# Antibody Fv variants against Bacillales preprotein translocase subunit SecA

Target sequence: MYIVTFYEKSALVMSKLTTILPSVDEKITVKGRKGTVIKVDQIDERKIDVYVEFEKVVKKQVVIDDKKKKR

Starting Fv: VH: QVQLVQSGAEVKKPGSSVKVSCKASGYTFTSHSISWVRQAPGQGLEYLGYIFIETGIKNYNDKFKGRVTITADKSTSTAYMELSSLRSEDTAVYYCARLNLSLSGNEPAVWGQGTMVTVSS VL: DVVMTQSPLSLPVTLGQPASISCRSSQSLVSGFWPPRLYWFQQRPGQSPRRLIYKVSNRDSGVPDRFSGSGSGTDFTLKISRVEAEDVGVYYCMQLSHHPSTFGQGTKLEIK

Folding the sequences together gives this model.
Amino acid sequence: MYIVTFYEKSALVMSKLTTILPSVDEKITVKGRKGTVIKVDQIDERKIDVYVEFEKVVKKQVVIDDKKKKR
Amino acid sequence: QVQLVQSGAEVKKPGSSVKVSCKASGYTFTSHSISWVRQAPGQGLEYLGYIFIETGIKNYNDKFKGRVTITADKSTSTAYMELSSLRSEDTAVYYCARLNLSLSGNEPAVWGQGTMVTVSS
Amino acid sequence: DVVMTQSPLSLPVTLGQPASISCRSSQSLVSGFWPPRLYWFQQRPGQSPRRLIYKVSNRDSGVPDRFSGSGSGTDFTLKISRVEAEDVGVYYCMQLSHHPSTFGQGTKLEIK
């Protein structure tokens, strides 16, 4: 079991206990946010820091077509 | 009891590579990390990088621009550091060390005896 | 890179007197959930370094209790309560909170 802590640059995103270790370049989701692992740093026997470059959130715009067809 | 024994001194020409070995004994090799540190004559200590043996996780000091490669062989309990594209300023004593902190117990740090690498034309 | 600045760089001390070595980091060593990871090493003439202190204030096994470490944030101190002849050497601080790990320049302790 490792304590894996996820960071966005220097900002903490979350920590969890896991046996599953992310690899550099792996696509992952952390707290619902998609990103790519850019660095994995092992601090001691049980502590691992994972740095993630998250995808930018693209807000969908709802295009409302108000043109009516008459018949 | 706990020992890190390094390979012998090396004399190298600029542009070549050197690979220093570090054989561990007296403890469970796979449960720890090995770090590499160098010291130029009359100078201070400089960190090169580490490898955690069990996980294979490793990171290097970016100062070396990919010239450092750190590996380990679990079957022989030996870690290696290779420095490529050698320059005269790489002349130094190279140390391996077990520097990790154990959460289950406080194990002292252990250093190898050092390996002198001399780079001269 | 985090710069570790030691003071003084040369420290002549009379036998039996206290000594104090300062180490200051260019950034806080408090990182995420983790407390500062700061080590102190001693290098006697002609020898490999030896760790004295880990995690700011904890002595390694076999290190005499006259050595103590303290500090927080960016400012850290190694103290020797009563300097002995065997304490001659160069002392280095090292931070492990930020990649890459970095050392201070060293403090040469001599008996005057």

The site centred on SecA Lys39 to Ile48, two strand segments joined by a partly acidic loop. CDR-H2 lay along Val40 to Asp44, CDR-H3 reached Arg46, and the light chain touched Leu12, Lys39, Ile43 and Lys47.

Binder residues are marked HC (heavy chain) or LC (light chain), and unmarked residues belong to SecA. Numbering is sequential along each chain. All structures, and the binding outcomes drawn from them, were computed rather than measured.

## CDR-H2 and the central strand

HC N59T replaced an asparagine that hydrogen-bonded to the Val40 backbone. The mutant was predicted to bind much more weakly than the start. It had no reliable docking position, perhaps because threonine is too short to reach that backbone.

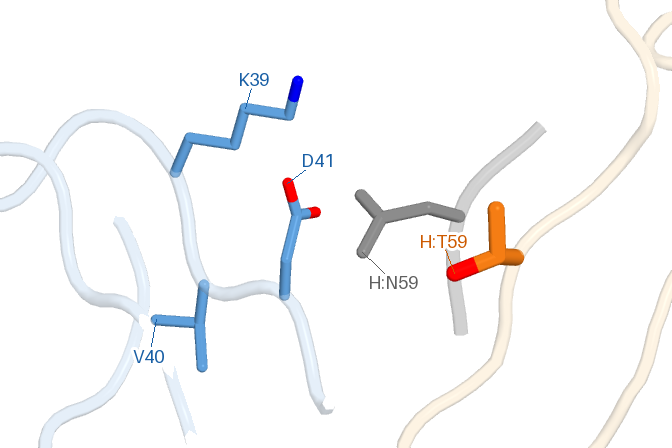
HC N59T beside Lys39, Val40 and Asp41, with the old side chain gray, the new one orange and target residues blue. Each close-up shows one of several predicted models, with close polar atoms joined by dashes; the text follows the consensus of the predictions, so the two can differ.

HC F52M changed a ring lying against Gln42, Ile43 and Asp44, while HC L103W changed a leucine resting on Arg46. Together they came out far behind in the prediction. No dependable complex emerged, and neither edit could be blamed alone.

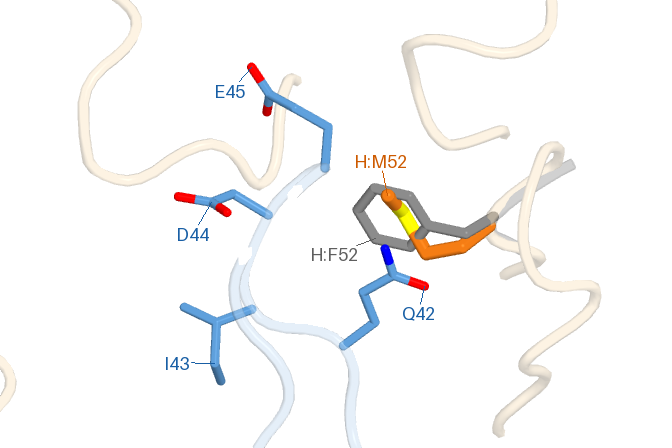
HC F52M beside Gln42 to Glu45.

HC F52V removed the same ring, and LC R37T removed an arginine that leaned on Ile43. The pair was expected to reduce affinity sharply. The binding mode was uncertain, but two shorter side chains may have left the loop poorly covered.

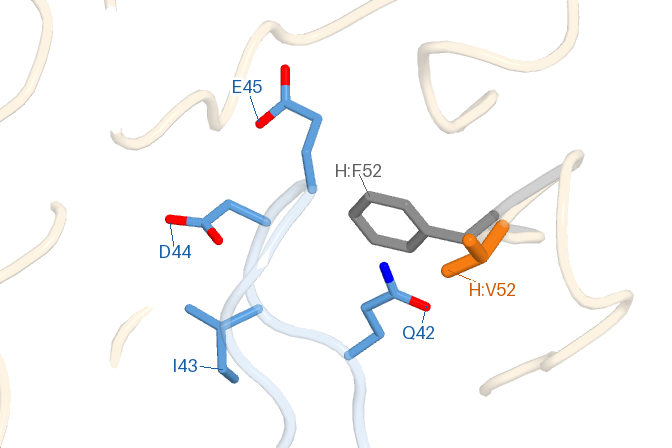
HC F52V laid onto the earlier pose, near Gln42 to Glu45.

HC E54S altered a glutamate that grazed Tyr2, and HC I57Y an isoleucine nestled against Val40, Gln42 and Ile48. Predicted binding diminished greatly. The Fv could not be placed with confidence; tyrosine may have been too bulky for the isoleucine's niche.

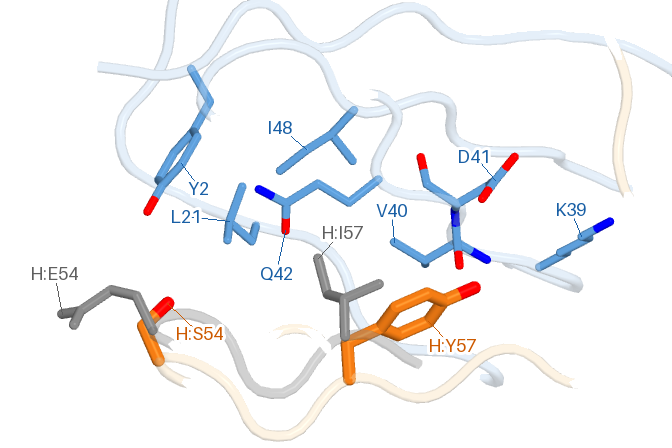
HC I57Y and HC E54S laid onto the earlier pose, near Tyr2, Val40, Gln42 and Ile48.

HC Y50T came with HC T55M. HC Tyr50 had hydrogen-bonded to Asp41 and the Gln42 backbone, while HC Thr55 had bonded to Gln42 and touched Tyr2 and Leu21. This mutant fell far behind in the prediction. Its placement was unreliable, plausibly because both edits disturbed the polar network around Gln42.

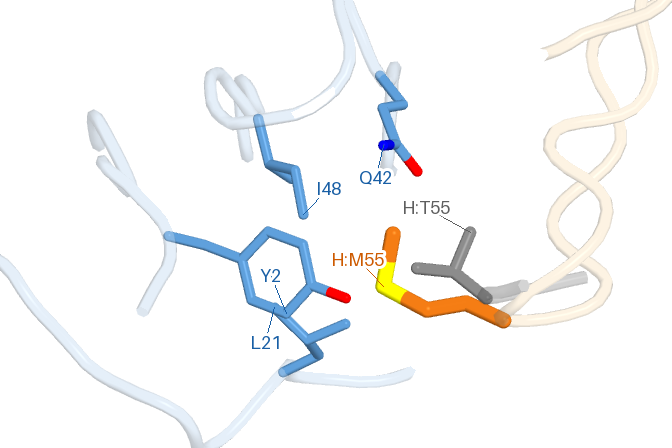
HC T55M laid onto the earlier pose, near Tyr2, Leu21 and Gln42.

HC F52L exchanged the ring over Gln42 to Asp44 for leucine, alongside LC S31R at a serine with no lasting contact. Much weaker binding was predicted. No trustworthy structure was available to separate the two effects.

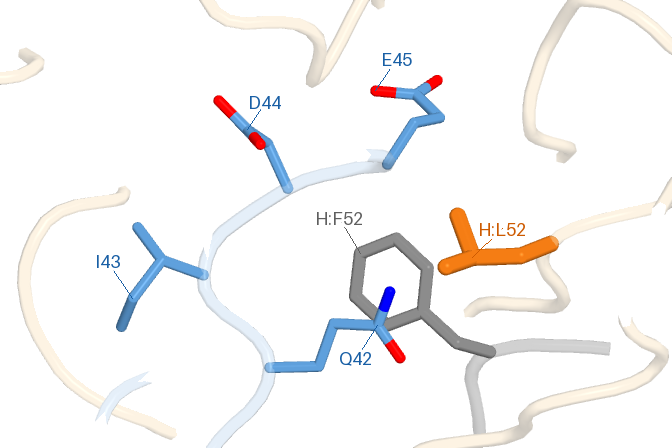
HC F52L next to Gln42 to Glu45.

HC F52V was then made alone, taking the ring off Gln42, Ile43 and Asp44. It was expected to reduce affinity, so the start remained the working design. Although the complex was unresolved, this single edit suggested that a small branched side chain could not replace phenylalanine's broad face.

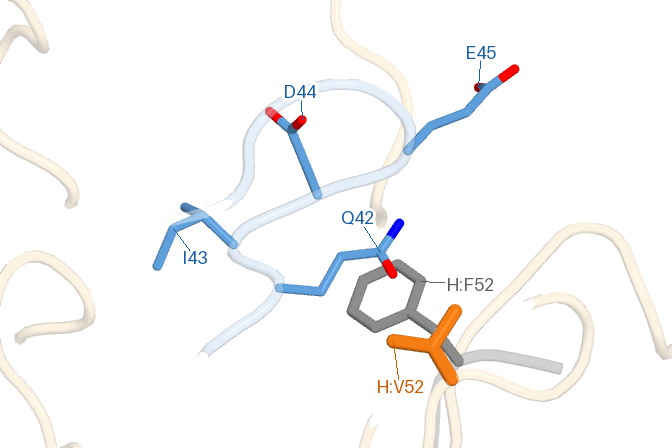
HC F52V facing Gln42 to Glu45.

## The light-chain loops and CDR-H3

LC R37I replaced the arginine lying on Ile43. Predicted binding was about unchanged, and the edit was not kept. The isoleucine only brushed Ile43. HC Leu101 gained contact with Asp44, perhaps offsetting the departure of HC Phe52 from Ile43 and HC Leu103 from Arg46.

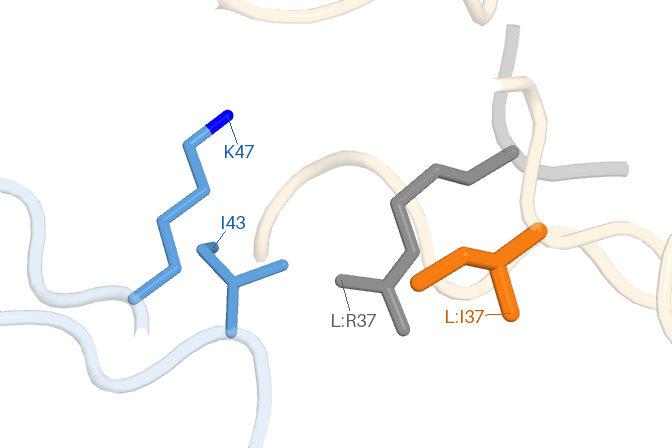
LC R37I beside Ile43 and Lys47.

HC L101K changed a leucine that skimmed Asp44 and Glu45, and LC S31Y changed the unengaged serine. The mutant was predicted to bind more tightly and became the working design. The lysine lightly touched Gln42 to Asp44, the tyrosine grazed Tyr7, Asp49 and Tyr51, and HC Leu103 left Arg46. These faint contacts did not explain the gain.

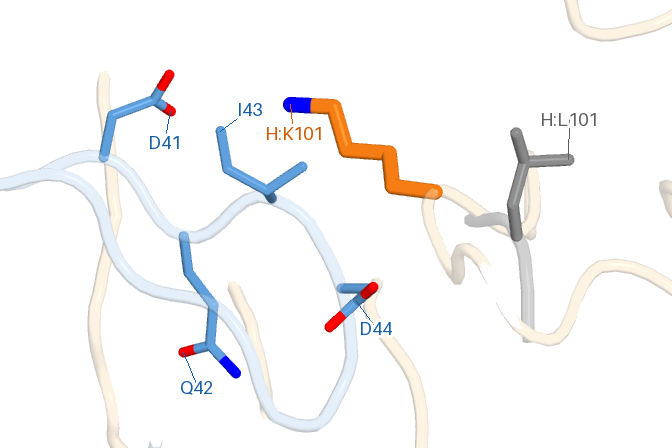
HC L101K near Asp41 to Asp44, with the old binder laid onto the new pose.

LC S101Y enlarged a CDR-L3 serine that had no regular partner. It came out ahead in the prediction and was carried forward. The tyrosine just reached Asp41 and Gln42, and may have filled space beside that polar strand.

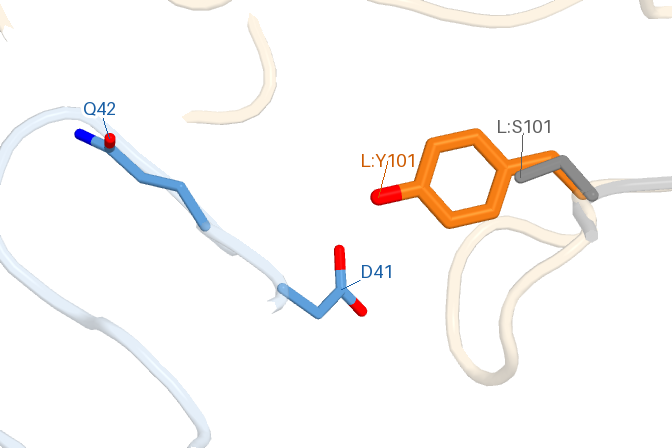
LC S101Y beside Asp41 and Gln42.

LC Y31I replaced a tyrosine that by now lay against Tyr7 and hydrogen-bonded to Asp49. The edit was predicted to diminish binding and was dropped. Isoleucine kept the Tyr7 contact but could not bond to Asp49, the likely cost. Elsewhere, LC His99 gained a backbone hydrogen bond to Lys39, and HC Ile57 lost Ile48.

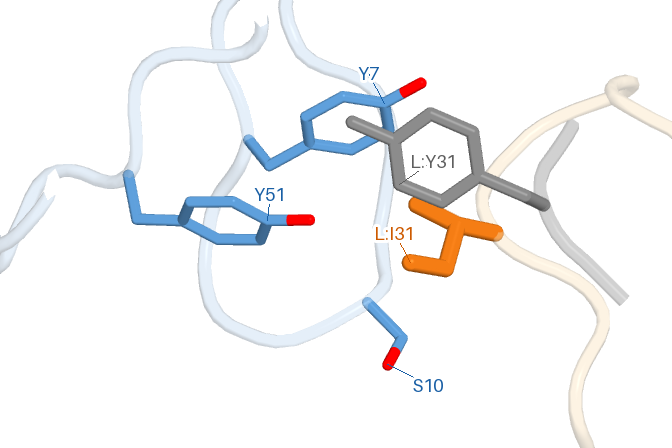
LC Y31I near Tyr7, Ser10 and Tyr51, with the old binder laid onto the new pose.

## Around Asp41 and the acidic loop

HC Y50W and HC F52L changed the tyrosine bonded to Asp41 and Gln42 and the ring covering the adjoining loop. Expected affinity dropped steeply. No convincing pose was found. Tryptophan lacks tyrosine's hydroxyl and leucine lacks a flat face, so either could have contributed.

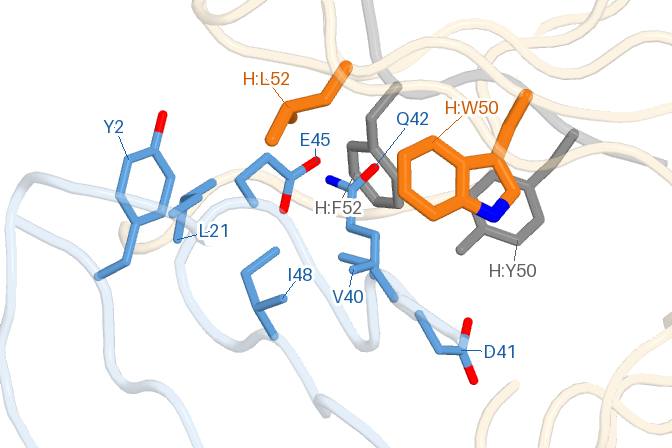
HC Y50W and HC F52L near Val40, Asp41, Gln42 and Glu45.

HC I57L reshaped the side chain on Val40, Gln42 and Ile48, while HC S102Y replaced a serine hydrogen-bonded to Glu45. The prediction put this mutant far behind the working design. Its geometry was uncertain; altered branching at the strand or added bulk at the loop may have spoiled the fit.

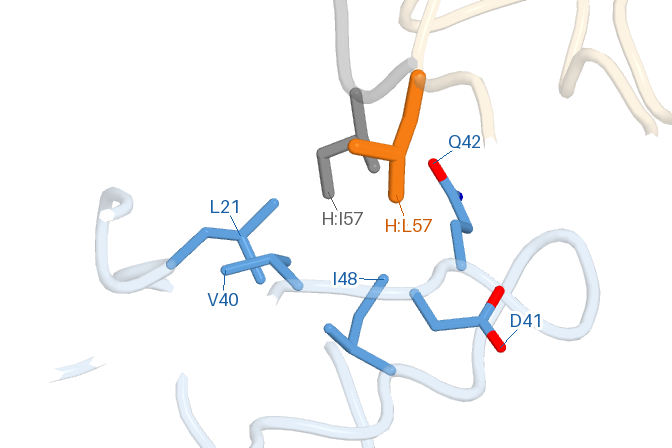
HC I57L among Leu21, Val40, Gln42 and Ile48.

HC S31Y and LC H99K changed two marginal contacts, the serine's with Glu45 and the histidine's with Lys39 and Asp41. The mutant was predicted to bind far more weakly. The tyrosine still only grazed Glu45, while the lysine formed a salt bridge with Asp41 and HC Glu54 bonded to Tyr2. However, HC Asn59 lost its Val40 backbone bond, which may have outweighed both gains.

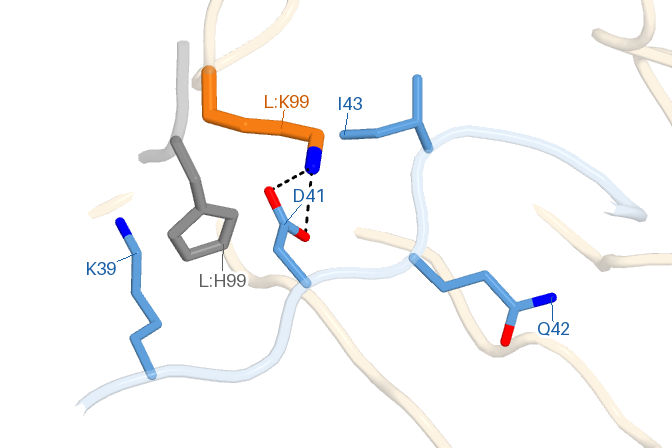
LC H99K beside Lys39 and Asp41.

HC N59Y and HC S102H replaced the hydrogen-bond partners of the Val40 backbone and Glu45, respectively. They were predicted to diminish binding greatly. Neither new ring held a steady contact, and LC Tyr31 lost its bond to Asp49. New packing, by HC Leu103 on Glu45 and Arg46 and by LC Tyr31 on Tyr51, apparently could not compensate.

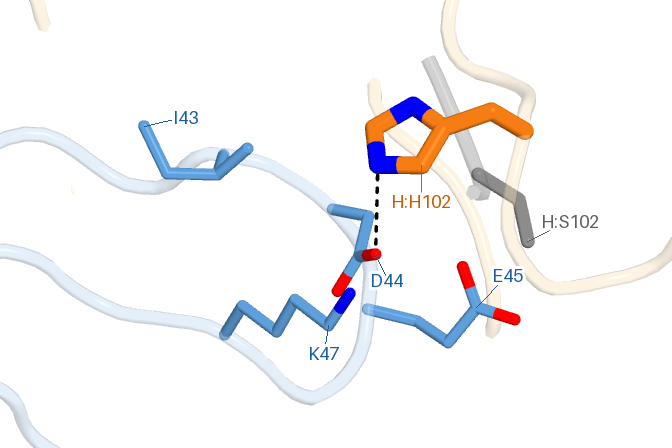
HC S102H near Ile43, Asp44, Glu45 and Lys47.

HC K101L restored leucine where lysine made only slight contact with Asp44. The prediction was about level, and lysine stayed. Leucine settled against Asp44, so the charge seemed dispensable here. This hinted that LC S31Y had supplied the earlier paired gain.

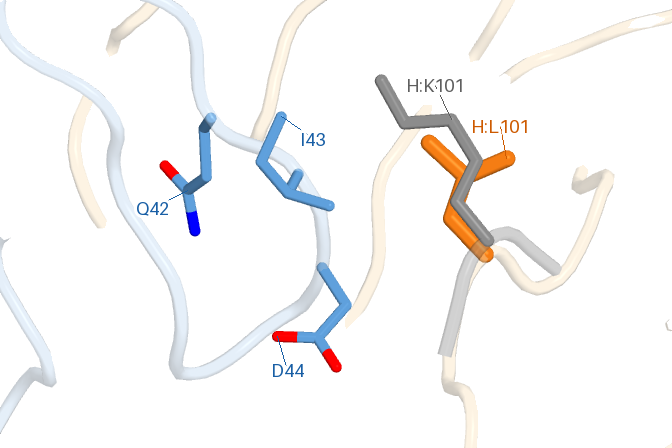
HC K101L beside Gln42, Ile43 and Asp44.

HC Y50S removed the tyrosine bonded to Asp41 and Gln42. Its companion, LC R37L, removed an arginine that now lay on Ile43, bonded to its backbone and formed a salt bridge with Asp44. A large loss of affinity was predicted, and the working design stood. Serine made no lasting contact and leucine hardly reached Asp44. HC Asn59 switched from the Val40 backbone to that of Gln42, and HC Glu54 bonded to Tyr2, suggesting that CDR-H2 had slipped.

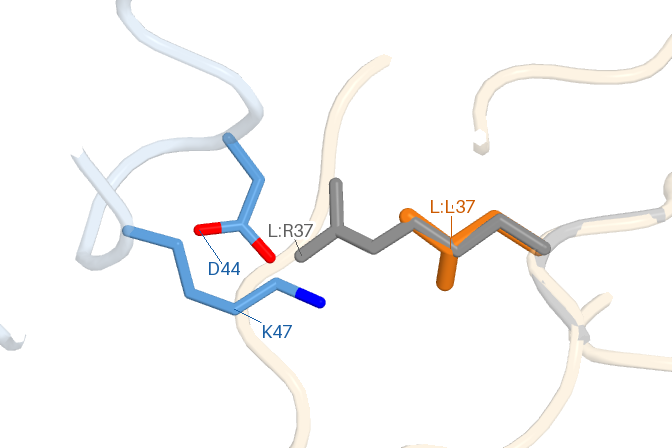
LC R37L near Asp44 and Lys47, with the old binder laid onto the new pose.

## CDR-L1 and the Asp49 strand

LC Y31K replaced the tyrosine touching Tyr7 and bonded to Asp49, and LC W34E replaced a tryptophan that no longer had a steady partner. The pair was expected to enhance affinity and was kept. The lysine formed a salt bridge with Asp49, lay against Tyr7, Ser10 and Tyr51, and hydrogen-bonded to Tyr51. The glutamate paired with Lys47, though it sat near the like-charged Asp49.

HC Lys101 also gained a salt bridge with Asp41 and HC Ser102 engaged Asp44, while HC Ile57 lost Ile48. Matching the strand's two opposite charges probably helped, but neither edit was tested alone.

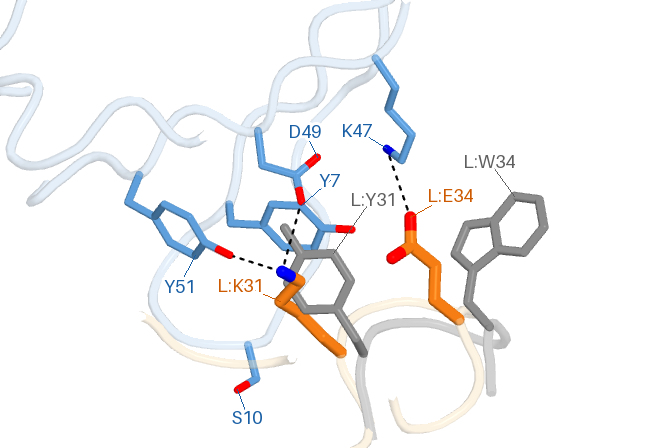
LC Y31K and LC W34E near Tyr7, Lys47, Asp49 and Tyr51, with the old binder laid onto the new pose.

## The whole interface

The best design carried HC L101K, LC S31K, LC W34E and LC S101Y relative to the start, and was predicted to bind much more tightly.

Final Fv: VH: QVQLVQSGAEVKKPGSSVKVSCKASGYTFTSHSISWVRQAPGQGLEYLGYIFIETGIKNYNDKFKGRVTITADKSTSTAYMELSSLRSEDTAVYYCARLNKSLSGNEPAVWGQGTMVTVSS VL: DVVMTQSPLSLPVTLGQPASISCRSSQSLVKGFEPPRLYWFQQRPGQSPRRLIYKVSNRDSGVPDRFSGSGSGTDFTLKISRVEAEDVGVYYCMQLSHHPYTFGQGTKLEIK

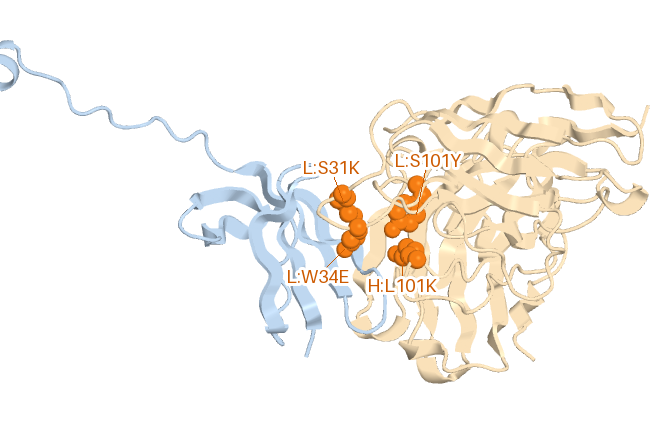
The final complex, with SecA pale blue, the Fv pale orange and side chains that differ from the start as orange spheres.

The predictions favored an intact CDR-H2: HC Tyr50 bonding to Asp41 and the Gln42 backbone, HC Asn59 to the Val40 backbone, aromatic HC Phe52 over the loop, and compact HC Thr55 and HC Ile57 beside Gln42. Of these, only HC Asn59 and HC Phe52 were tested singly.

Around that core, they favored a long hydrogen-bond donor at LC 31 for Asp49, best as lysine together with LC Glu34 facing Lys47. They also favored tyrosine at LC 101, which bonded to Asp41 in the final model. HC 101 accepted lysine or leucine, and LC 37 tolerated isoleucine in the starting design.

The predictions argued against shrinking HC Phe52 or giving up the Val40 backbone bond, even for a new salt bridge. On paired evidence only, they also disfavored replacing HC Tyr50 or putting a ring at HC 102.